# Side-chain swaps in an antibody Fv modelled against Rpo5

The starting design was an antibody Fv that sat across strands, loops and a helical patch of Rpo5, a DNA-directed RNA polymerase subunit from DPANN group archaea. All structures and effects described here came from a structure prediction model, and binding was never measured.

Target sequence: MEVLIKLLEHDLIPKHEILTPEGAEAVLKKYGVTRELMPQIKEKDPAIEEMKAKPGDIIKITRNNPVTGKSYYYRVVIEG

Starting design: VH: QITLKESGPTLVKPTQTLTLTCTFSGFSLDTSEIGVSWIRQPPGKALEWLASIYSYDTKDYNPSLKSRLTVTKDTSKNQVVLTMTNMDPVDTATYYCARSDYMSFDYWGQGTLVTVSS VL: DIQMTQSPSSLSTSVGDRVTITCRASQDIDKLLAWYQQKPGKAPKLLIYDASKLHSGVASRFSGSGSGTDFTFTISSLQPEDVATYFCQQSFLIPRTFGQGTKLEIK

Co-folded model of the target and the binder:
Amino acid sequence: MEVLIKLLEHDLIPKHEILTPEGAEAVLKKYGVTRELMPQIKEKDPAIEEMKAKPGDIIKITRNNPVTGKSYYYRVVIEG
Amino acid sequence: QITLKESGPTLVKPTQTLTLTCTFSGFSLDTSEIGVSWIRQPPGKALEWLASIYSYDTKDYNPSLKSRLTVTKDTSKNQVVLTMTNMDPVDTATYYCARSDYMSFDYWGQGTLVTVSS
Amino acid sequence: DIQMTQSPSSLSTSVGDRVTITCRASQDIDKLLAWYQQKPGKAPKLLIYDASKLHSGVASRFSGSGSGTDFTFTISSLQPEDVATYFCQQSFLIPRTFGQGTKLEIK
Repeated sequence: MEVLIKLLEHDLIPKHEILTPEGAEAVLKKYGVTRELMPQIKEKDPAIEEMKAKPGDIIKITRNNPVTGKSYYYRVVIEG
Repeated sequence: QITLKESGPTLVKPTQTLTLTCTFSGFSLDTSEIGVSWIRQPPGKALEWLASIYSYDTKDYNPSLKSRLTVTKDTSKNQVVLTMTNMDPVDTATYYCARSDYMSFDYWGQGTLVTVSS
Repeated sequence: DIQMTQSPSSLSTSVGDRVTITCRASQDIDKLLAWYQQKPGKAPKLLIYDASKLHSGVASRFSGSGSGTDFTFTISSLQPEDVATYFCQQSFLIPRTFGQGTKLEIK
């Protein structure tokens, strides 16, 4: 109870997942976009560093708020 | 309580470089999705996003202005700095800094009007 | 760039009325749409993020819905303090872009 209340005050840390090549192409096709139009995230960002993401990978980010539910968005990995 | 405040010159001559500083409190740049963005609004017109800088130095720039913009941060001072080169009268606007995440701009500074005129 | 088109550009209605404003994106933006309120001479205030999620401290008479390209913002019962311009804004692609706004007035 108390831990959940504190997390609600500060938002939960989002889950980061590397899409498979097929999943990445499905996202690009579904939305009619290229990687150049996507918001970015550096490969050494602590949120993805341990996952060994490579430049060009697409990261799916899921924010799960216990009250308001899930939100999804995407970022493309860049060098750095 | 989260606050942001823009500071810098209010009058700039054409061709000069504008430097604005956003000083914030009540949060830190220590989470990947948290950042500070710069947004401007010409008088009577729509808002235009300029740039975002996130906690681990990921930077996104508006492509139409990218050659003129630089955004940097000083985490120890809770500051983000925008530099915009080659100012023109069409760049006259109120400039805001805002706390950002990947989805929205949830807290805004009061804004500073920058007039570009000879 | 993703163009955000709001409708109507302005409206005038009475206290207590239901207000509906629409926002159309020029391409699929999933649910990555926010709504802001801006009063004259003030900074925008976030009301709704992720199409339908109420920002902390925002009155429950405000709501949002939609996904893809068509989004709706609703004030269930208009109050005098709701006189403002309302903007939608997408965060799905670079550049992040705003609608031109809907000016709301009371008759």

H: and L: mark the antibody's heavy and light chains, each numbered sequentially; unprefixed residues belong to the target.

The heavy chain supplied the salt bridges: H:E33 and H:D101 with R63, H:D57 with K42, and H:D60 with R75. H:Y102, H:M103 and L:L32 gathered around Y73, while L:D50 and L:K53 hydrogen-bonded to S71. In CDR-L3, L:F92, L:L93 and L:I94 covered a largely hydrophobic surface including Y31, V33, L37 and P39.

Each variant was built on, and compared with, the best design so far, called the template.

## 1. H:Y102->D + H:M103->Q + L:F92->M

Together, these swaps were predicted to impair binding. H:Y102 had lain against I61, Y73 and R75; aspartate kept Y73 and paired with R63. H:Q103 exchanged methionine's packing for a hydrogen bond to S71, and L:M92 lost Y74. The original salt bridges to R63 and R75 also disappeared, so the new ion pair probably repaid too little.

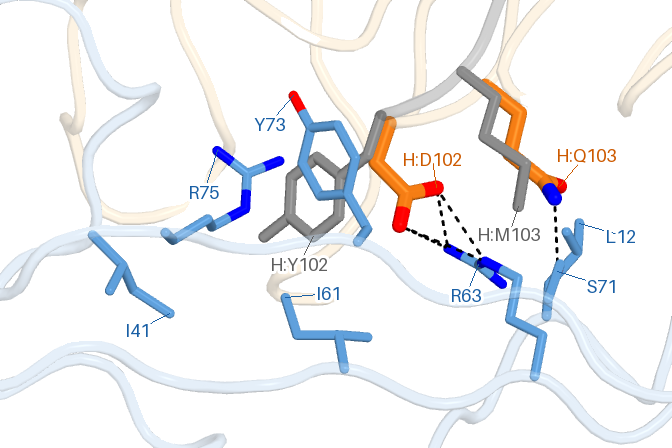
H:Y102->D + H:M103->Q near I61, R63, S71, Y73 and R75, with old side chains gray, new ones orange and target residues blue. These views use one predicted model apiece and draw its polar contacts as dashes; the discussion ignores those that don't recur across predictions.

## 2. H:D57->Y + L:D50->N + L:L93->F

Predicted affinity fell sharply with this combination. It removed the charge that had paired with K42, neutralized a hydrogen-bond partner of S71, and enlarged the residue against V33, L37 and M38. The antibody could not be placed reliably, leaving the responsible swap unknown.

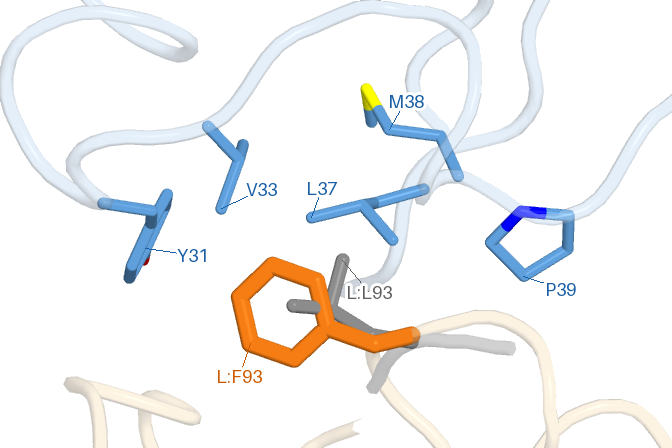
L:L93->F beside Y31, V33, L37, M38 and P39.

## 3. L:Q27->F + L:D50->L + L:I94->L

This variant came out far behind in the prediction, without a dependable binding orientation. L:Q27 had only grazed the target, whereas L:D50 had bonded to S71 and L:I94 had rested on P39. Leucine cannot make aspartate's side-chain hydrogen bond, a plausible cost that could not be separated from the other swaps.

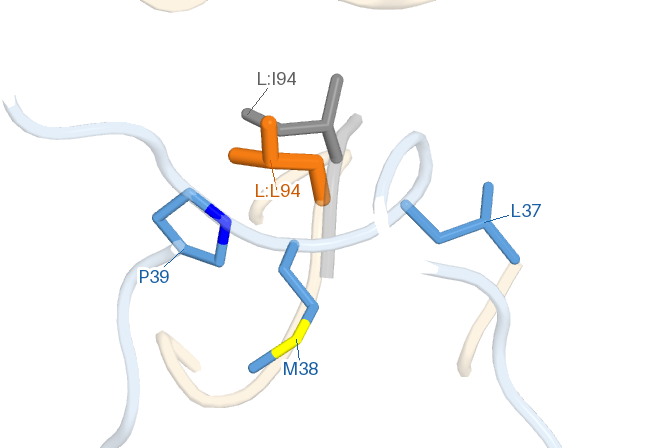
L:I94->L beside L37, M38 and P39.

## 4. L:K53->N

The swap to asparagine was predicted to be neutral. Lysine had touched T68 and bonded to S71 and the K70 backbone. The shorter amide bonded to T68, while L:K31 reached the T68 and K70 backbones. With the bridge from H:D101 to R63 also lost, gains and losses apparently balanced, and the template stayed unchanged.

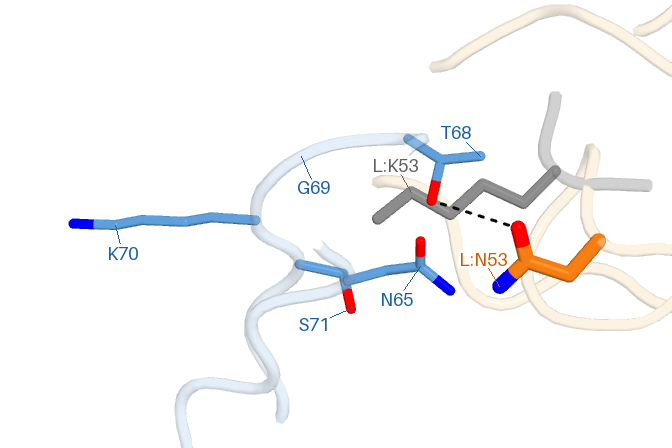
L:K53->N near N65, T68, K70 and S71.

## 5. L:L93->Y

Tyrosine at this position was predicted to improve binding. Leucine had contacted V33, L37 and M38; tyrosine retained V33, leaned against Y31 and hydrogen-bonded to its backbone. L:I94 picked up packing against L37, although L:D30 lost its bond to Y31. A ring with a polar tip may have suited this mix of greasy side chains and accessible backbone. The variant became the template.

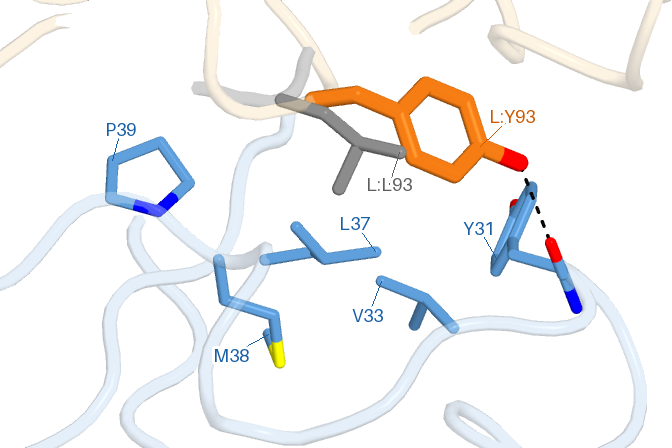
L:L93->Y among Y31, V33, L37, M38 and P39.

## 6. H:E33->R + L:D30->Y + L:F92->W

These swaps were predicted to diminish binding greatly. Arginine put a positive charge where glutamate had paired with R63, and both light-chain swaps added bulk beside Y31. Repulsion and crowding were possible causes, but the modelled complex was too uncertain to confirm either.

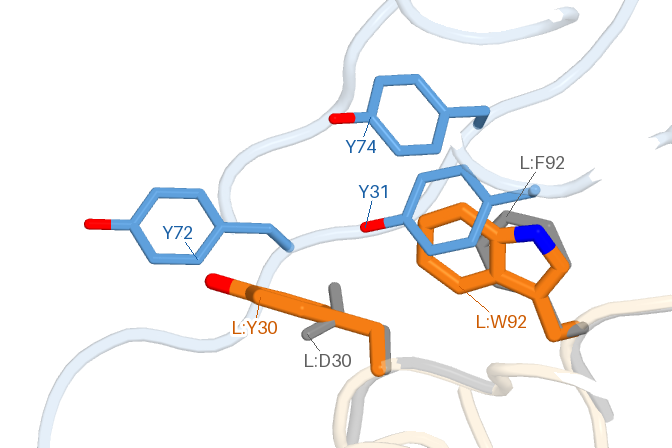
L:F92->W + L:D30->Y near Y31, Y72 and Y74, with the variant superimposed on the template's pose.

## 7. H:Y54->Q + L:Q27->Y + L:S91->L

The combination came out behind in the prediction. H:Q54, like the tyrosine before it, only brushed R75. L:Y27 settled more closely against Y31 and G32, while L:L91 lost serine's faint contact with P39. Elsewhere, L:D30 regained its bond to Y31 and H:T58 left I41. These mixed changes did not clearly explain the decline.

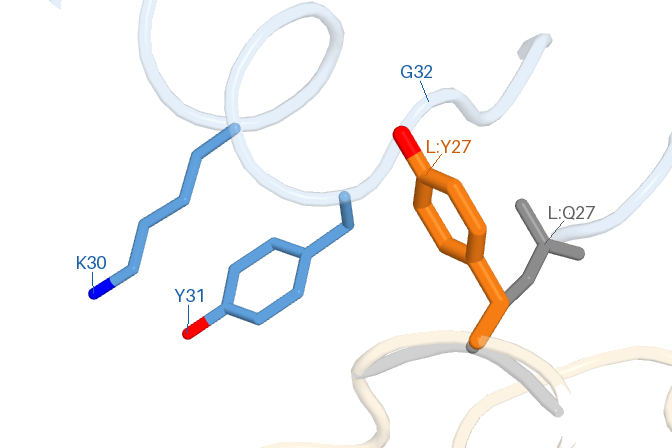
L:Q27->Y beside K30, Y31 and G32.

## 8. L:S91->K

On its own, this lysine was predicted to be deleterious. Serine had lain at the edge of P39, but the antibody now adopted a different pose, with L:K91 against E22 and making a backbone hydrogen bond to T20. The long, charged side chain may have fitted poorly among this template's neighboring residues.

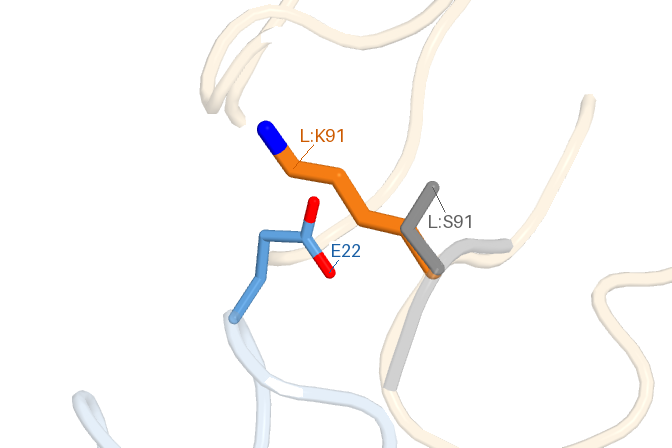
L:S91->K near E22, with the template superimposed on the new pose.

## 9. L:K53->Q

Predicted affinity held about level with glutamine. Lysine's contacts from T68 to S71 gave way to packing and a hydrogen bond at N65. As in variant 4, L:K31 bonded to the T68 and K70 backbones, perhaps compensating, and H:D101 lost R63. The swap was not kept.

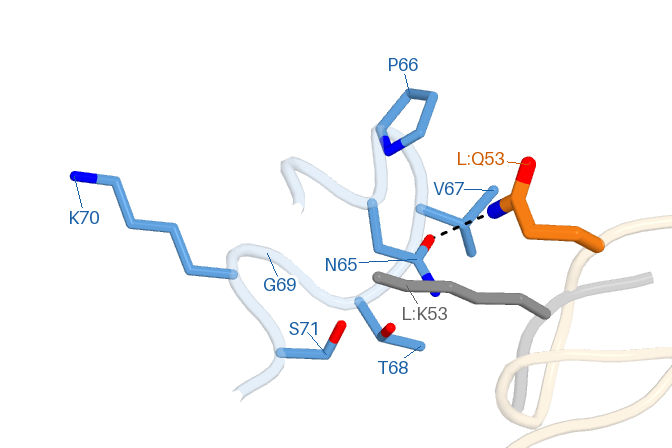
L:K53->Q along the target segment from N65 to S71.

## 10. H:M103->E

Glutamate here was predicted to impair binding severely. Methionine had nestled against R63, S71 and Y73, and no trustworthy arrangement emerged for its replacement. Although R63 might seem an inviting partner for an acid, stripping water from a carboxylate in this packed site probably cost more than pairing could return.

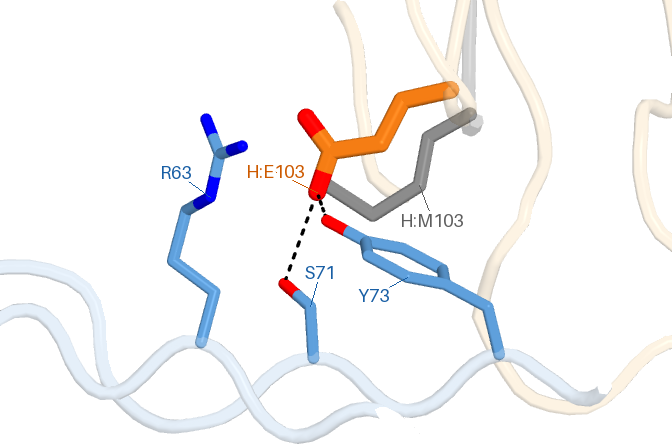
H:M103->E beside R63, S71 and Y73.

## 11. H:M103->Q + L:S91->K + L:Y93->L

This set was predicted to boost binding. H:Q103 kept methionine's contact with Y73 and exchanged R63 and S71 for P39. L:K91 made no persistent target contact, and the restored L:L93 again covered V33, L37 and M38. H:S32 gained hydrogen bonds to R75, while H:Y102 traded R75 for P14.

The variant became the template, although L:S91->K alone had fallen behind, H:M103->Q had belonged to a losing set, and tyrosine had previously beaten L:L93. The swaps therefore seemed to depend on one another, and none could be credited individually.

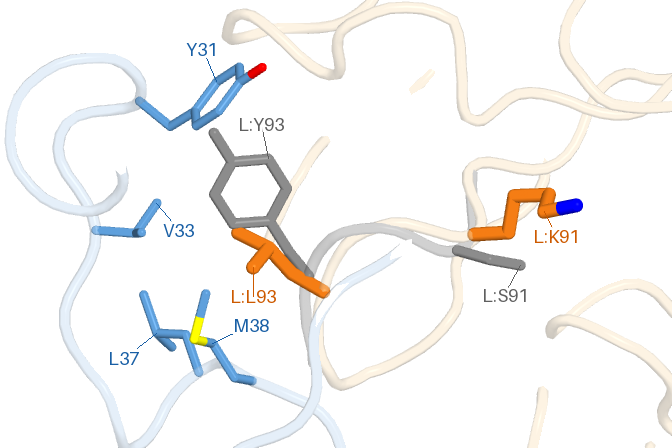
L:Y93->L + L:S91->K shown with Y31, V33, L37 and M38.

## 12. L:D50->T

With threonine, predicted affinity fell steeply. Aspartate had hydrogen-bonded to S71, which threonine scarcely reached. The heavy chain's contacts shifted too: H:Y102 left R63 for R75 and H:S32 lost a bond to R75, though H:E33 regained R63. The carboxylate probably helped hold the wider interface in register.

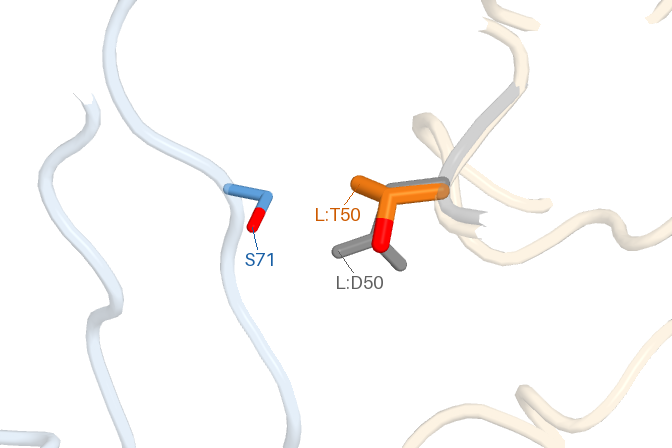
L:D50->T beside S71, with the template superimposed on the new pose.

## 13. H:E33->D + H:T58->Q + L:L32->F

These swaps were predicted to be strongly deleterious. H:E33 had touched P14, L:L32 had met Y73, and H:T58 had lain along Q40 and I41 while bonding to the K42 backbone. Shortening the acid or enlarging the other residues may have spoiled a close fit, but no reliable pose was available to show which.

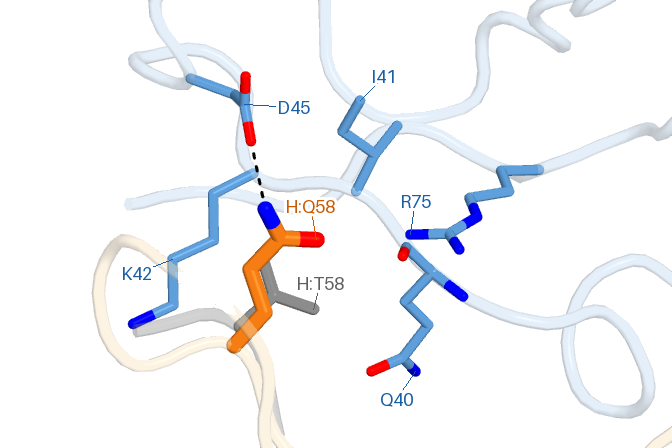
H:T58->Q near Q40, I41, K42, D45 and R75.

## 14. L:I94->V

Trimming isoleucine to valine was predicted to diminish binding. The main-chain hydrogen bond with L37 survived, as did contact with P39, but packing against L37 was lost. Isoleucine's extra carbon apparently mattered more than the contact that L:F92 regained with Y74.

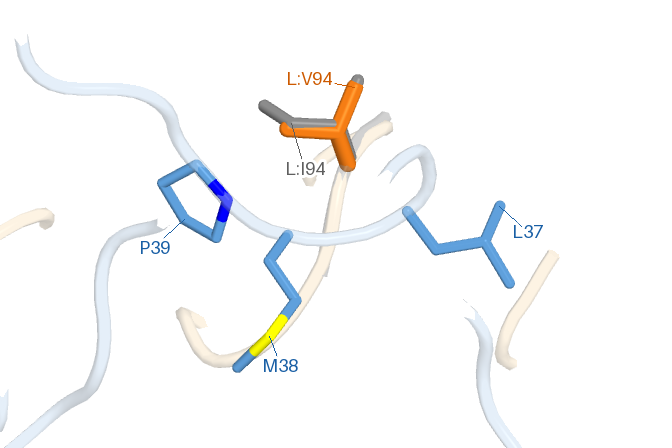
L:I94->V beside L37, M38 and P39.

## 15. L:K53->N

On the current template, asparagine came out ahead in the prediction and was kept. Lysine had touched T68 and bonded to the G69 and K70 backbones; asparagine fitted against N65 and T68 and bonded to T68. L:K31 again engaged the T68 and K70 backbones, and H:E33 replaced H:S32 as a partner of R75.

The same swap had been neutral in variant 4. Lysine had since lost its bond to S71, so there may have been less to give up.

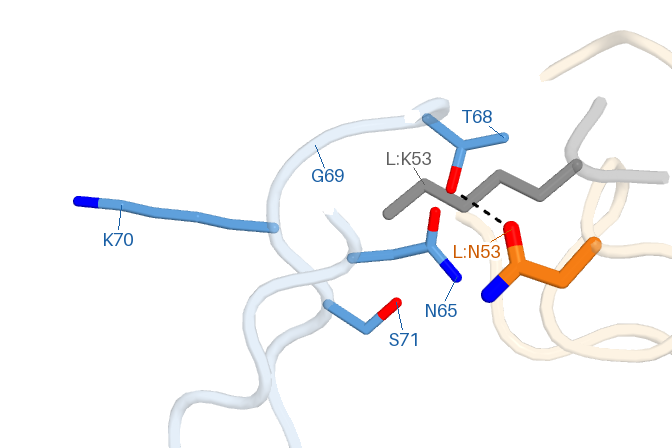
L:K53->N with N65, T68, G69, K70 and S71.

## The resulting design

Variant 15 was the best overall: VH: QITLKESGPTLVKPTQTLTLTCTFSGFSLDTSEIGVSWIRQPPGKALEWLASIYSYDTKDYNPSLKSRLTVTKDTSKNQVVLTMTNMDPVDTATYYCARSDYQSFDYWGQGTLVTVSS VL: DIQMTQSPSSLSTSVGDRVTITCRASQDIDKLLAWYQQKPGKAPKLLIYDASNLHSGVASRFSGSGSGTDFTFTISSLQPEDVATYFCQQKFLIPRTFGQGTKLEIK

It carried H:M103->Q + L:K53->N + L:S91->K relative to the start and came out far ahead of it in the prediction, with a confidently modelled interface.

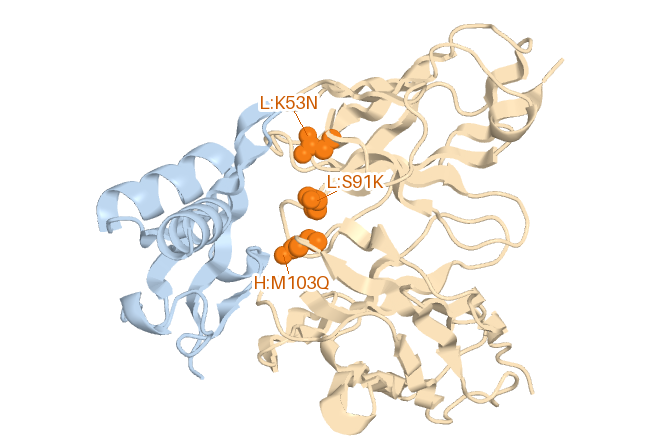
The final complex, with Rpo5 pale blue, the antibody pale orange and side chains differing from the start as orange spheres.

## What the predictions favored

On the hydrophobic patch, the predictions favored substantial nonpolar side chains: L:F92 against Y31 and Y74, L:L93 (or tyrosine, depending on context) against V33, and L:I94 rather than valine against L37 and P39.

Around S71 and Y73, the clearest preference was for the hydrogen-bonding carboxylate of L:D50, with L:L32 and H:Y102 providing packing. L:N53 and L:K31 offered polar partners to the stretch from N65 to K70. Uncharged H:M103 or H:Q103 fared far better than glutamate.

The best design also retained H:T58 along Q40 and acids opposite basic residues, H:D57 at K42 and H:E33 at R75, although these positions were changed only in combinations. The predictions argued against removing those acids, adding bulk at several contacts at once, or introducing L:K91 alone: it ended up near the like-charged R63 and came out ahead only alongside H:Q103 and L:L93.